Swapping side chains on a minibinder for a GIY-YIG nuclease

The target is a GIY-YIG nuclease family protein from Bacteroidota.

Target sequence: MYIVYAIKSEVEGRIYIGFTGDLERRLVEHNAGKTKSTKVFLLWKCIFNEEVISREQARKKREILEVGLW

Starting binder: NSALEEALRARRELERALSALGLSHLVQELVELINEAQAAGINVEPKGFFDNMRAGVEEAVSDGLSPSEIKELIKRAIKMFRKYIRAQQ

Co-folded model of the target and the binder:
Amino acid sequence: MYIVYAIKSEVEGRIYIGFTGDLERRLVEHNAGKTKSTKVFLLWKCIFNEEVISREQARKKREILEVGLW
Amino acid sequence: NSALEEALRARRELERALSALGLSHLVQELVELINEAQAAGINVEPKGFFDNMRAGVEEAVSDGLSPSEIKELIKRAIKMFRKYIRAQQ
């Protein structure tokens, strides 16, 4: 199951959009500075997200937890 | 113009990744989306925008998603961000 999302920097306010199969992991990576484009402007908050489900993605479904906001 | 050069490199890298999927035409849609957001006063920095999109494409390829599934993800991201842009005006 893939998720479309947007994140906004708490420090500077820039917004990026993307998608991922694991939003919790992706947000942790962004906030740990593991993504080159997000490393400098740490504390990233998810401002929207939406599931995009295919039949194949349904077999790999993970429970989507509401992401803690910073 | 080091920032411009970095943004153009990031655009080319995304274009290369999408070209491998037959989706390179979506790069121009993303450029237009950036321009729309900036015109609405939304803080979008092109290099990071392209890099984050490419990270999603690379993850999706690694997870075995088809080009049509990746196309749907990109178009949905564009649609949702346009809704967000309009809501800020």

All structures and binding effects here are predictions from computer models, not measurements.

What happens when the binder takes tyrosine in place of Asp51, aspartate in place of Glu69 and leucine in place of Met80?

Prediction: The mutant is predicted to bind better and becomes the current lead. In helix 4, Leu80 keeps methionine's contacts with the target's Phe48 and Glu50 and adds Val4, plausibly a snugger hydrophobic fit. Asp69 gives up a hydrogen bond to the target's Ser54, while position 51 makes no lasting contact either way.

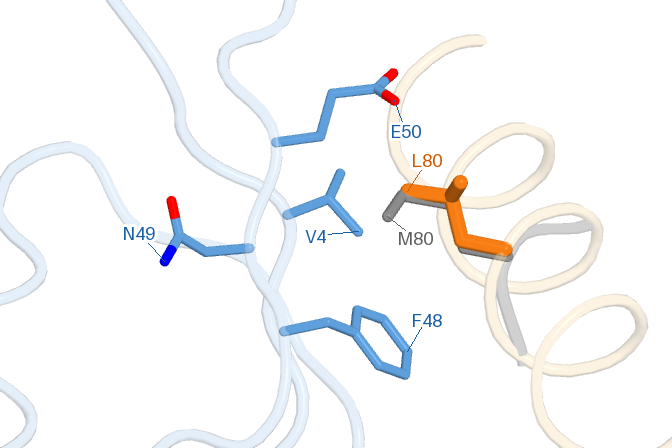
Leucine in place of Met80 near Val4, Phe48 and Glu50, with the old side chain gray, the new one orange and target residues blue. The close-ups each come from a single predicted structure, whose polar contacts are dashed; the description keeps to bonds found in a majority of the models.

How does the binder fare with glutamate in place of Asp69, threonine in place of Ile74 and methionine in place of Leu80?

Prediction: The swaps are predicted to be neutral, so the lead stands. Met80 touches only the target's Phe48, and Thr74 draws back from Phe19, while Glu69 reaches Ile53. These changes may offset one another, or leucine's extra contacts may matter little.

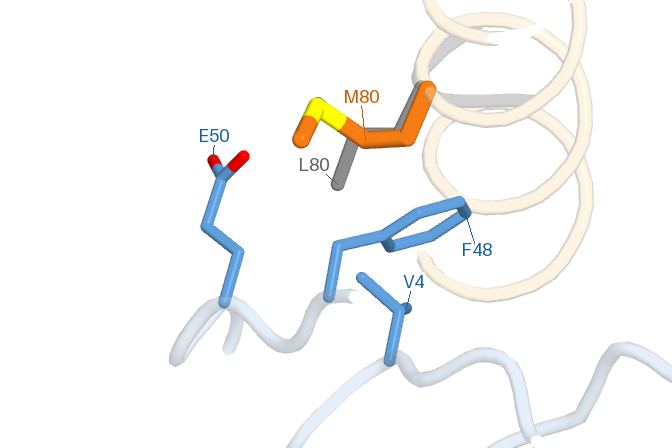
Methionine in place of Leu80, with the target's Val4, Phe48 and Glu50.

What about methionine in place of both Glu59 and Leu73, with isoleucine in place of Leu80?

Prediction: This mutant is predicted to bind worse. In helix 3, uncharged Met59 forfeits salt bridges to the target's Arg25 and Arg26 and hydrogen bonds to Thr20 and Gly21, a likely cost. Ile80 loses the target's Val4, although Met73 adds Ile53.

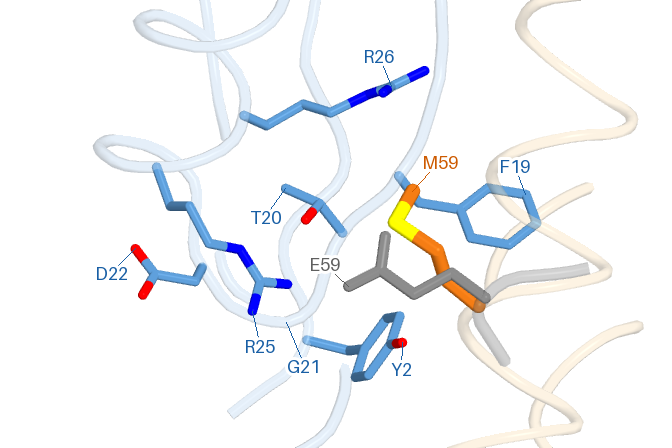
Methionine in place of Glu59, with the target's Thr20, Arg25 and Arg26.

What follows from histidine in place of Leu33, lysine in place of Leu65 and leucine in place of Arg76?

Prediction: The combination is computed to be unfavorable. Leu76 still lies against the target's Val4 and Val52 but cannot pair with Glu50, suggesting that a positive charge helps here. The other two positions keep similar contacts.

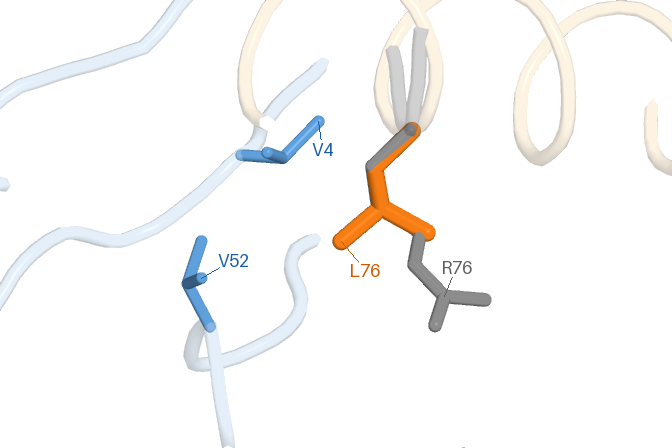
Leucine in place of Arg76 near the target's Val4 and Val52, with the old binder overlaid on the new pose.

How do histidine in place of Asn52, aspartate in place of Gly56 and lysine in place of Arg76 affect binding?

Prediction: They are predicted to strengthen binding, and all three pass into the current lead. Where glycine offered no side chain, Asp56 forms a salt bridge with the target's Arg26 and hydrogen bonds with Tyr5 and the Phe19 backbone. His52 trades a bond to the target's Ile17 backbone for one to Ser37 and reaches His30, while Lys76 preserves the Glu50 bridge. The new polar network probably outweighs Glu59's lost bonds to the target's Tyr2 and Thr20.

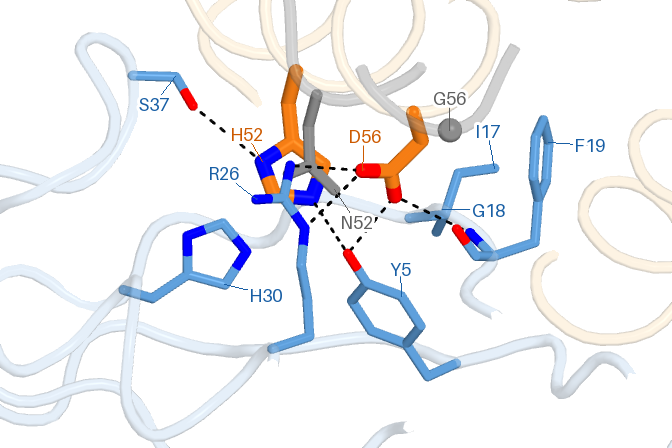
Histidine in place of Asn52 and aspartate in place of Gly56, with the target's Tyr5, Phe19, Arg26, His30 and Ser37.

What comes of isoleucine in place of Val44, leucine in place of Glu45 and proline in place of Lys76?

Prediction: The mutant is predicted to bind far worse, and its pose shifts. Ile44 settles against the target's Ile15, but neighboring loop residue Leu45 loses the salt bridge to Arg14. Pro76 loses its hold on the target and, lacking a backbone NH, may distort helix 4.

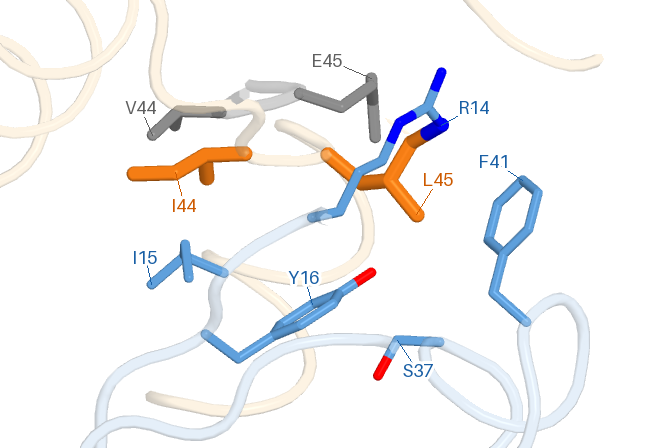
Isoleucine in place of Val44 and leucine in place of Glu45, with the target's Arg14 and Ile15.

What is the effect of glycine in place of Ser24, asparagine in place of His52 and arginine in place of Glu72?

Prediction: The result is a poorer predicted binder. Asn52 gains hydrogen bonds to the target's Ile17 and His30 but loses Ser37 and the ring packing on His30. Glu59's bridge to the target's Arg26 also goes, although Arg72 picks up Val52. Gly24, away from the interface, might loosen helix 2.

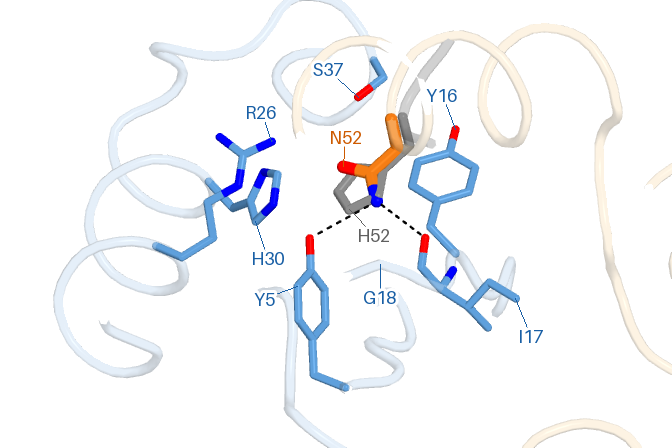
Asparagine in place of His52, with the target's Tyr5, Ile17, His30 and Ser37.

What if the binder has proline in place of Gly48, methionine in place of Lys76 and tyrosine in place of Phe81?

Prediction: These swaps are predicted to be strongly deleterious. Met76 gives up the bridge to the target's Glu50, and Tyr81 loses Phe48, perhaps because its hydroxyl suits this nonpolar patch poorly. Pro48 presses on the target's Tyr16 and Ser37, while His52 loses its Ser37 bond.

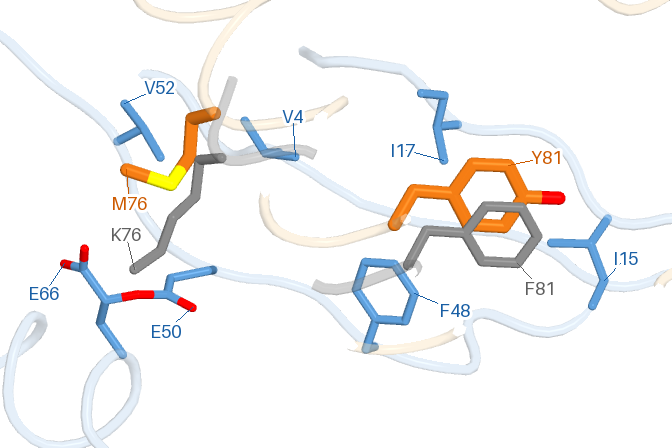
Methionine in place of Lys76 and tyrosine in place of Phe81, with the target's Ile15, Phe48 and Glu50.

How does a mutant fare with phenylalanine in place of both Asn43 and Asp56, and glutamine in place of Phe81?

Prediction: It is a much poorer predicted binder. No reliable pose emerges, so its contacts are unknown. The swaps remove side chains that bonded to the target's Glu12, Tyr5 and Arg26, plus a ring resting on Ile15, Ile17 and Phe48; any of these losses could contribute.

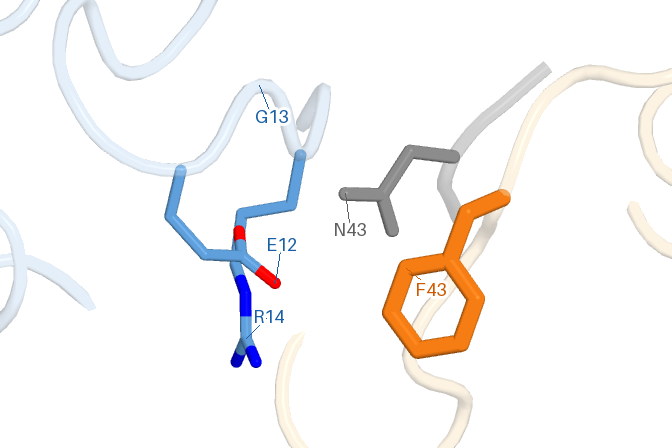
Phenylalanine in place of Asn43, overlaid on the earlier pose near the target's Glu12, Gly13 and Arg14.

What about arginine in place of Leu73, tyrosine in place of Phe81 and tryptophan in place of Tyr84?

Prediction: Binding is predicted to weaken greatly, and the binder cannot be placed with confidence. Leu73 had rested on the target's Tyr2, Phe19 and Val52, probably a poor home for a charge. The bulkier rings may also fit badly around the target's Ile15 and Phe48.

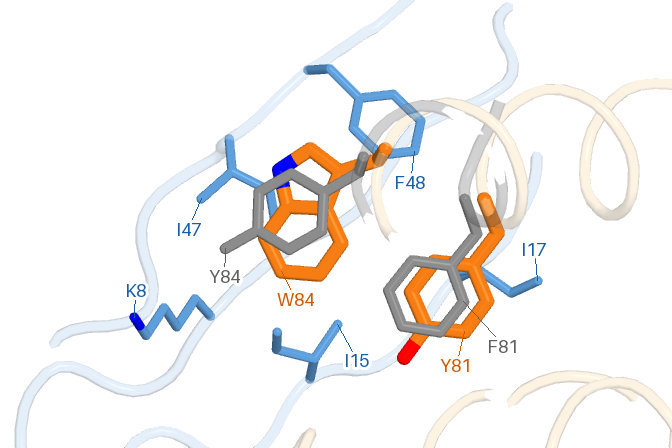
Tyrosine in place of Phe81 and tryptophan in place of Tyr84, with the target's Ile15, Ile17, Ile47 and Phe48.

What do phenylalanine in place of His52, isoleucine in place of Ala60 and threonine in place of Leu65 do?

Prediction: The trio is computed to be favorable and gives the new current lead. Phe52 gives up histidine's hydrogen bonds but nestles among the target's Tyr5, Ile7, Tyr16, Ile17, Gly18, His30 and Thr38, suggesting a pocket that rewards nonpolar filling. Ile60 keeps the target's Phe19 but leaves Tyr2, whose hydrogen bond passes from binder Asp63 to Thr65.

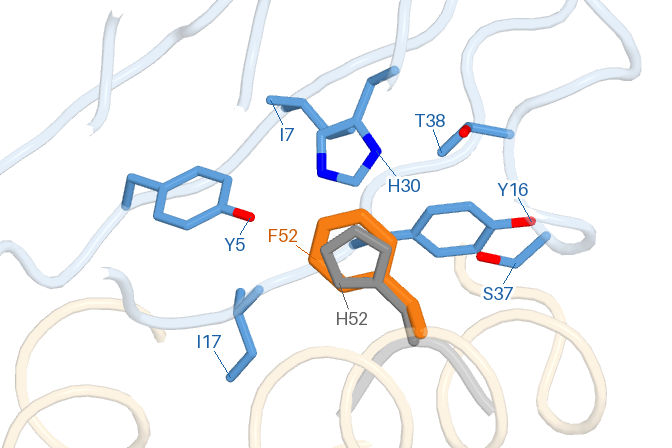
Phenylalanine in place of His52, with the target's Tyr5, Ile7, Tyr16, Ile17, His30 and Thr38.

What happens with glutamate in place of Ser2, leucine in place of Thr65 and proline in place of Leu80?

Prediction: This mutant is predicted to bind worse. Pro80 retains only the target's Phe48 and may bend helix 4, where Lys76 loses its Glu50 bridge. Leu65 hands the hydrogen bond with the target's Tyr2 back to Asp63. Position 2 stays clear of the target.

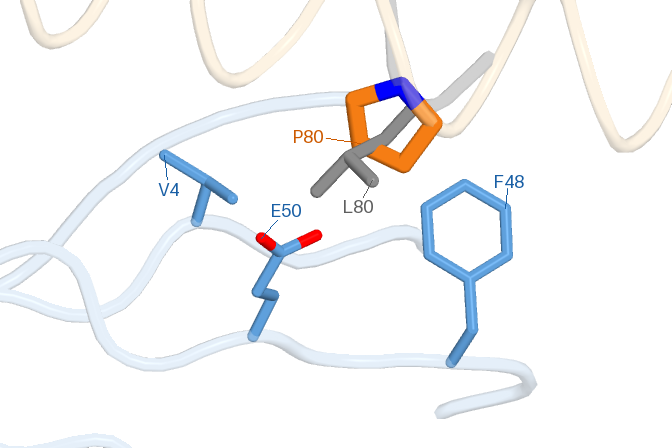
Proline in place of Leu80, with the target's Val4, Phe48 and Glu50.

How do asparagine in place of Phe52, alanine in place of Ile60 and glutamate in place of Asp69 compare?

Prediction: They are predicted to be deleterious. Asn52 holds only the target's Tyr16 and Ile17 backbone, leaving much of the pocket empty, which likely hurts. Ala60 exchanges the target's Phe19 for Tyr2, and Glu69 finds no lasting partner.

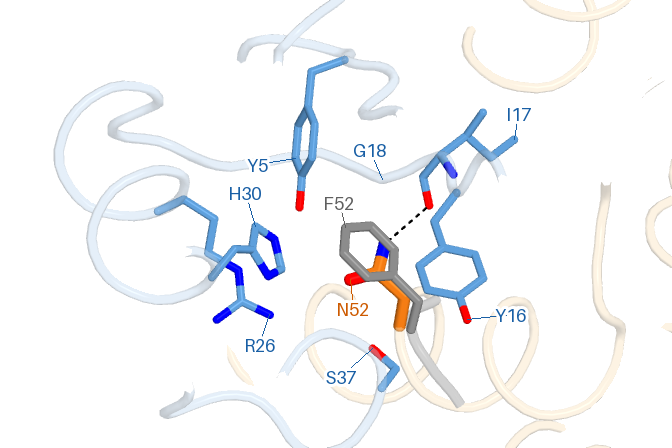
Asparagine in place of Phe52, with the target's Tyr5, Tyr16, Ile17 and His30.

What results from phenylalanine in place of Leu33, valine in place of Asn43 and lysine in place of Ser66?

Prediction: The set is predicted to weaken binding. Val43 keeps its backbone pairing with the target's Ile15 but loses the hydrogen bonds to Glu12. That may outweigh Phe33's firmer contact with the target's Ile17 and Lys66's new salt bridge to the target's Glu56.

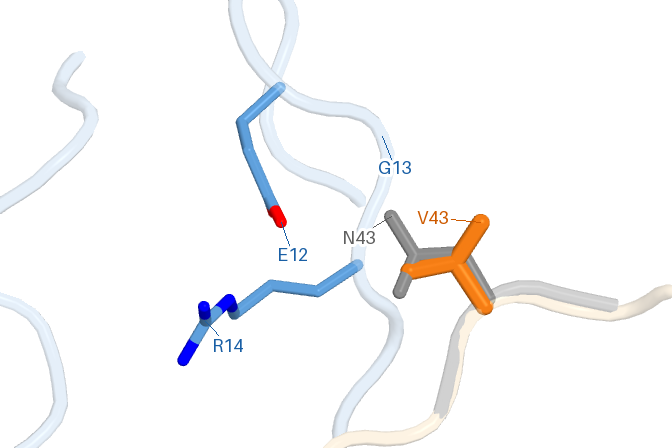
Valine in place of Asn43, with the target's Glu12, Gly13 and Arg14.

What about aspartate in place of Glu45, alanine in place of Ile60 and phenylalanine in place of Leu73?

Prediction: The mutant is computed to be highly unfavorable. Asp45 still pairs with the target's Arg14, and Phe73 keeps leucine's partners, while Ala60 again leaves Phe19. These contacts do not explain so large a drop, though the ring at 73 may be too bulky.

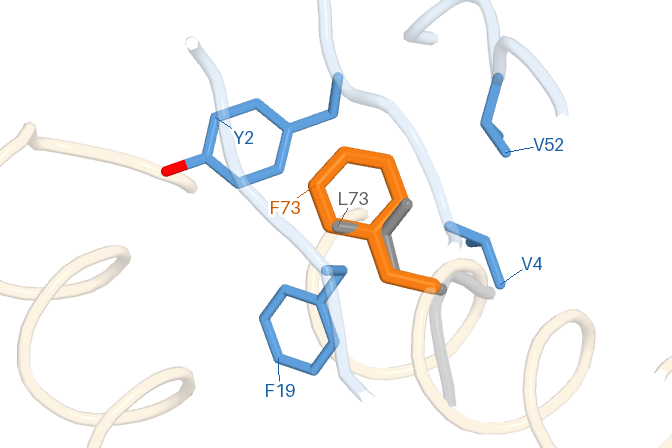
Phenylalanine in place of Leu73, with the target's Tyr2, Phe19 and Val52.

What follows from tryptophan in place of Phe52, glutamate in place of Asp56 and isoleucine in place of Val57?

Prediction: This mutant is predicted to bind much worse. Trp52 occupies the same pocket, Glu56 retains aspartate's polar partners, and Ile57 still touches the target's Phe19. The contacts give no clear cause, but three larger side chains together may crowd helix 3 against the target.

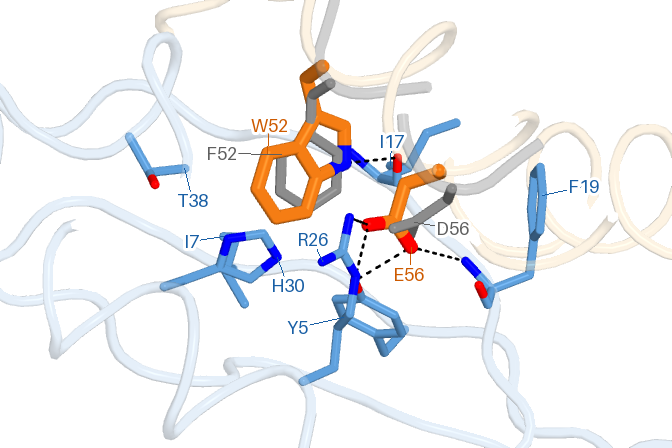
Tryptophan in place of Phe52 and glutamate in place of Asp56, with the target's Tyr5, Ile17, Phe19 and Arg26.

The best design carries Tyr51, Phe52, Asp56, Ile60, Thr65, Asp69, Lys76 and Leu80, and is predicted to bind far better than the starting binder.

Final binder: NSALEEALRARRELERALSALGLSHLVQELVELINEAQAAGINVEPKGFFYFMRADVEEIVSDGTSPSDIKELIKKAIKLFRKYIRAQQ

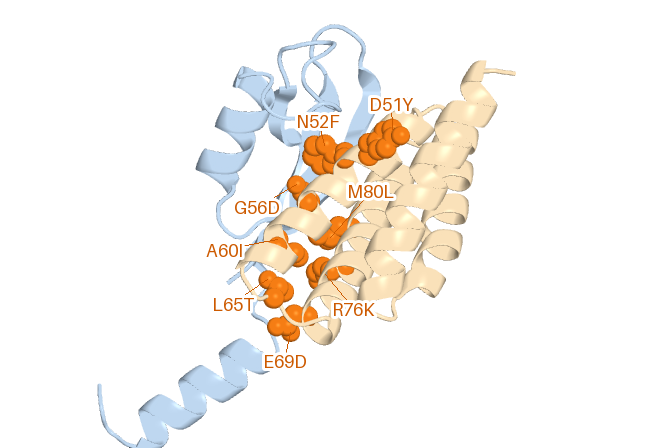
The final complex, with the target pale blue, the binder pale orange and side chains that differ from the start as orange spheres.

Because swaps come in groups, each position's role is an inference. The predictions favor a hydrophobic center: binder Phe52 in the pocket by the target's Tyr5 and Tyr16, Ile60 and Leu73 on Phe19, and Leu80, Phe81 and Tyr84 around Phe48. They also favor matched polar partners: binder Asp56 and Glu59 for the target's Arg26, Glu45 for Arg14, Asn43 for Glu12, Thr65 for Tyr2, and a positive side chain at 76 for Glu50. They disfavor stripping away those charges, putting proline in the contacting helices, placing a charge at 73, or going larger than phenylalanine at 52 and 81 or leucine at 73.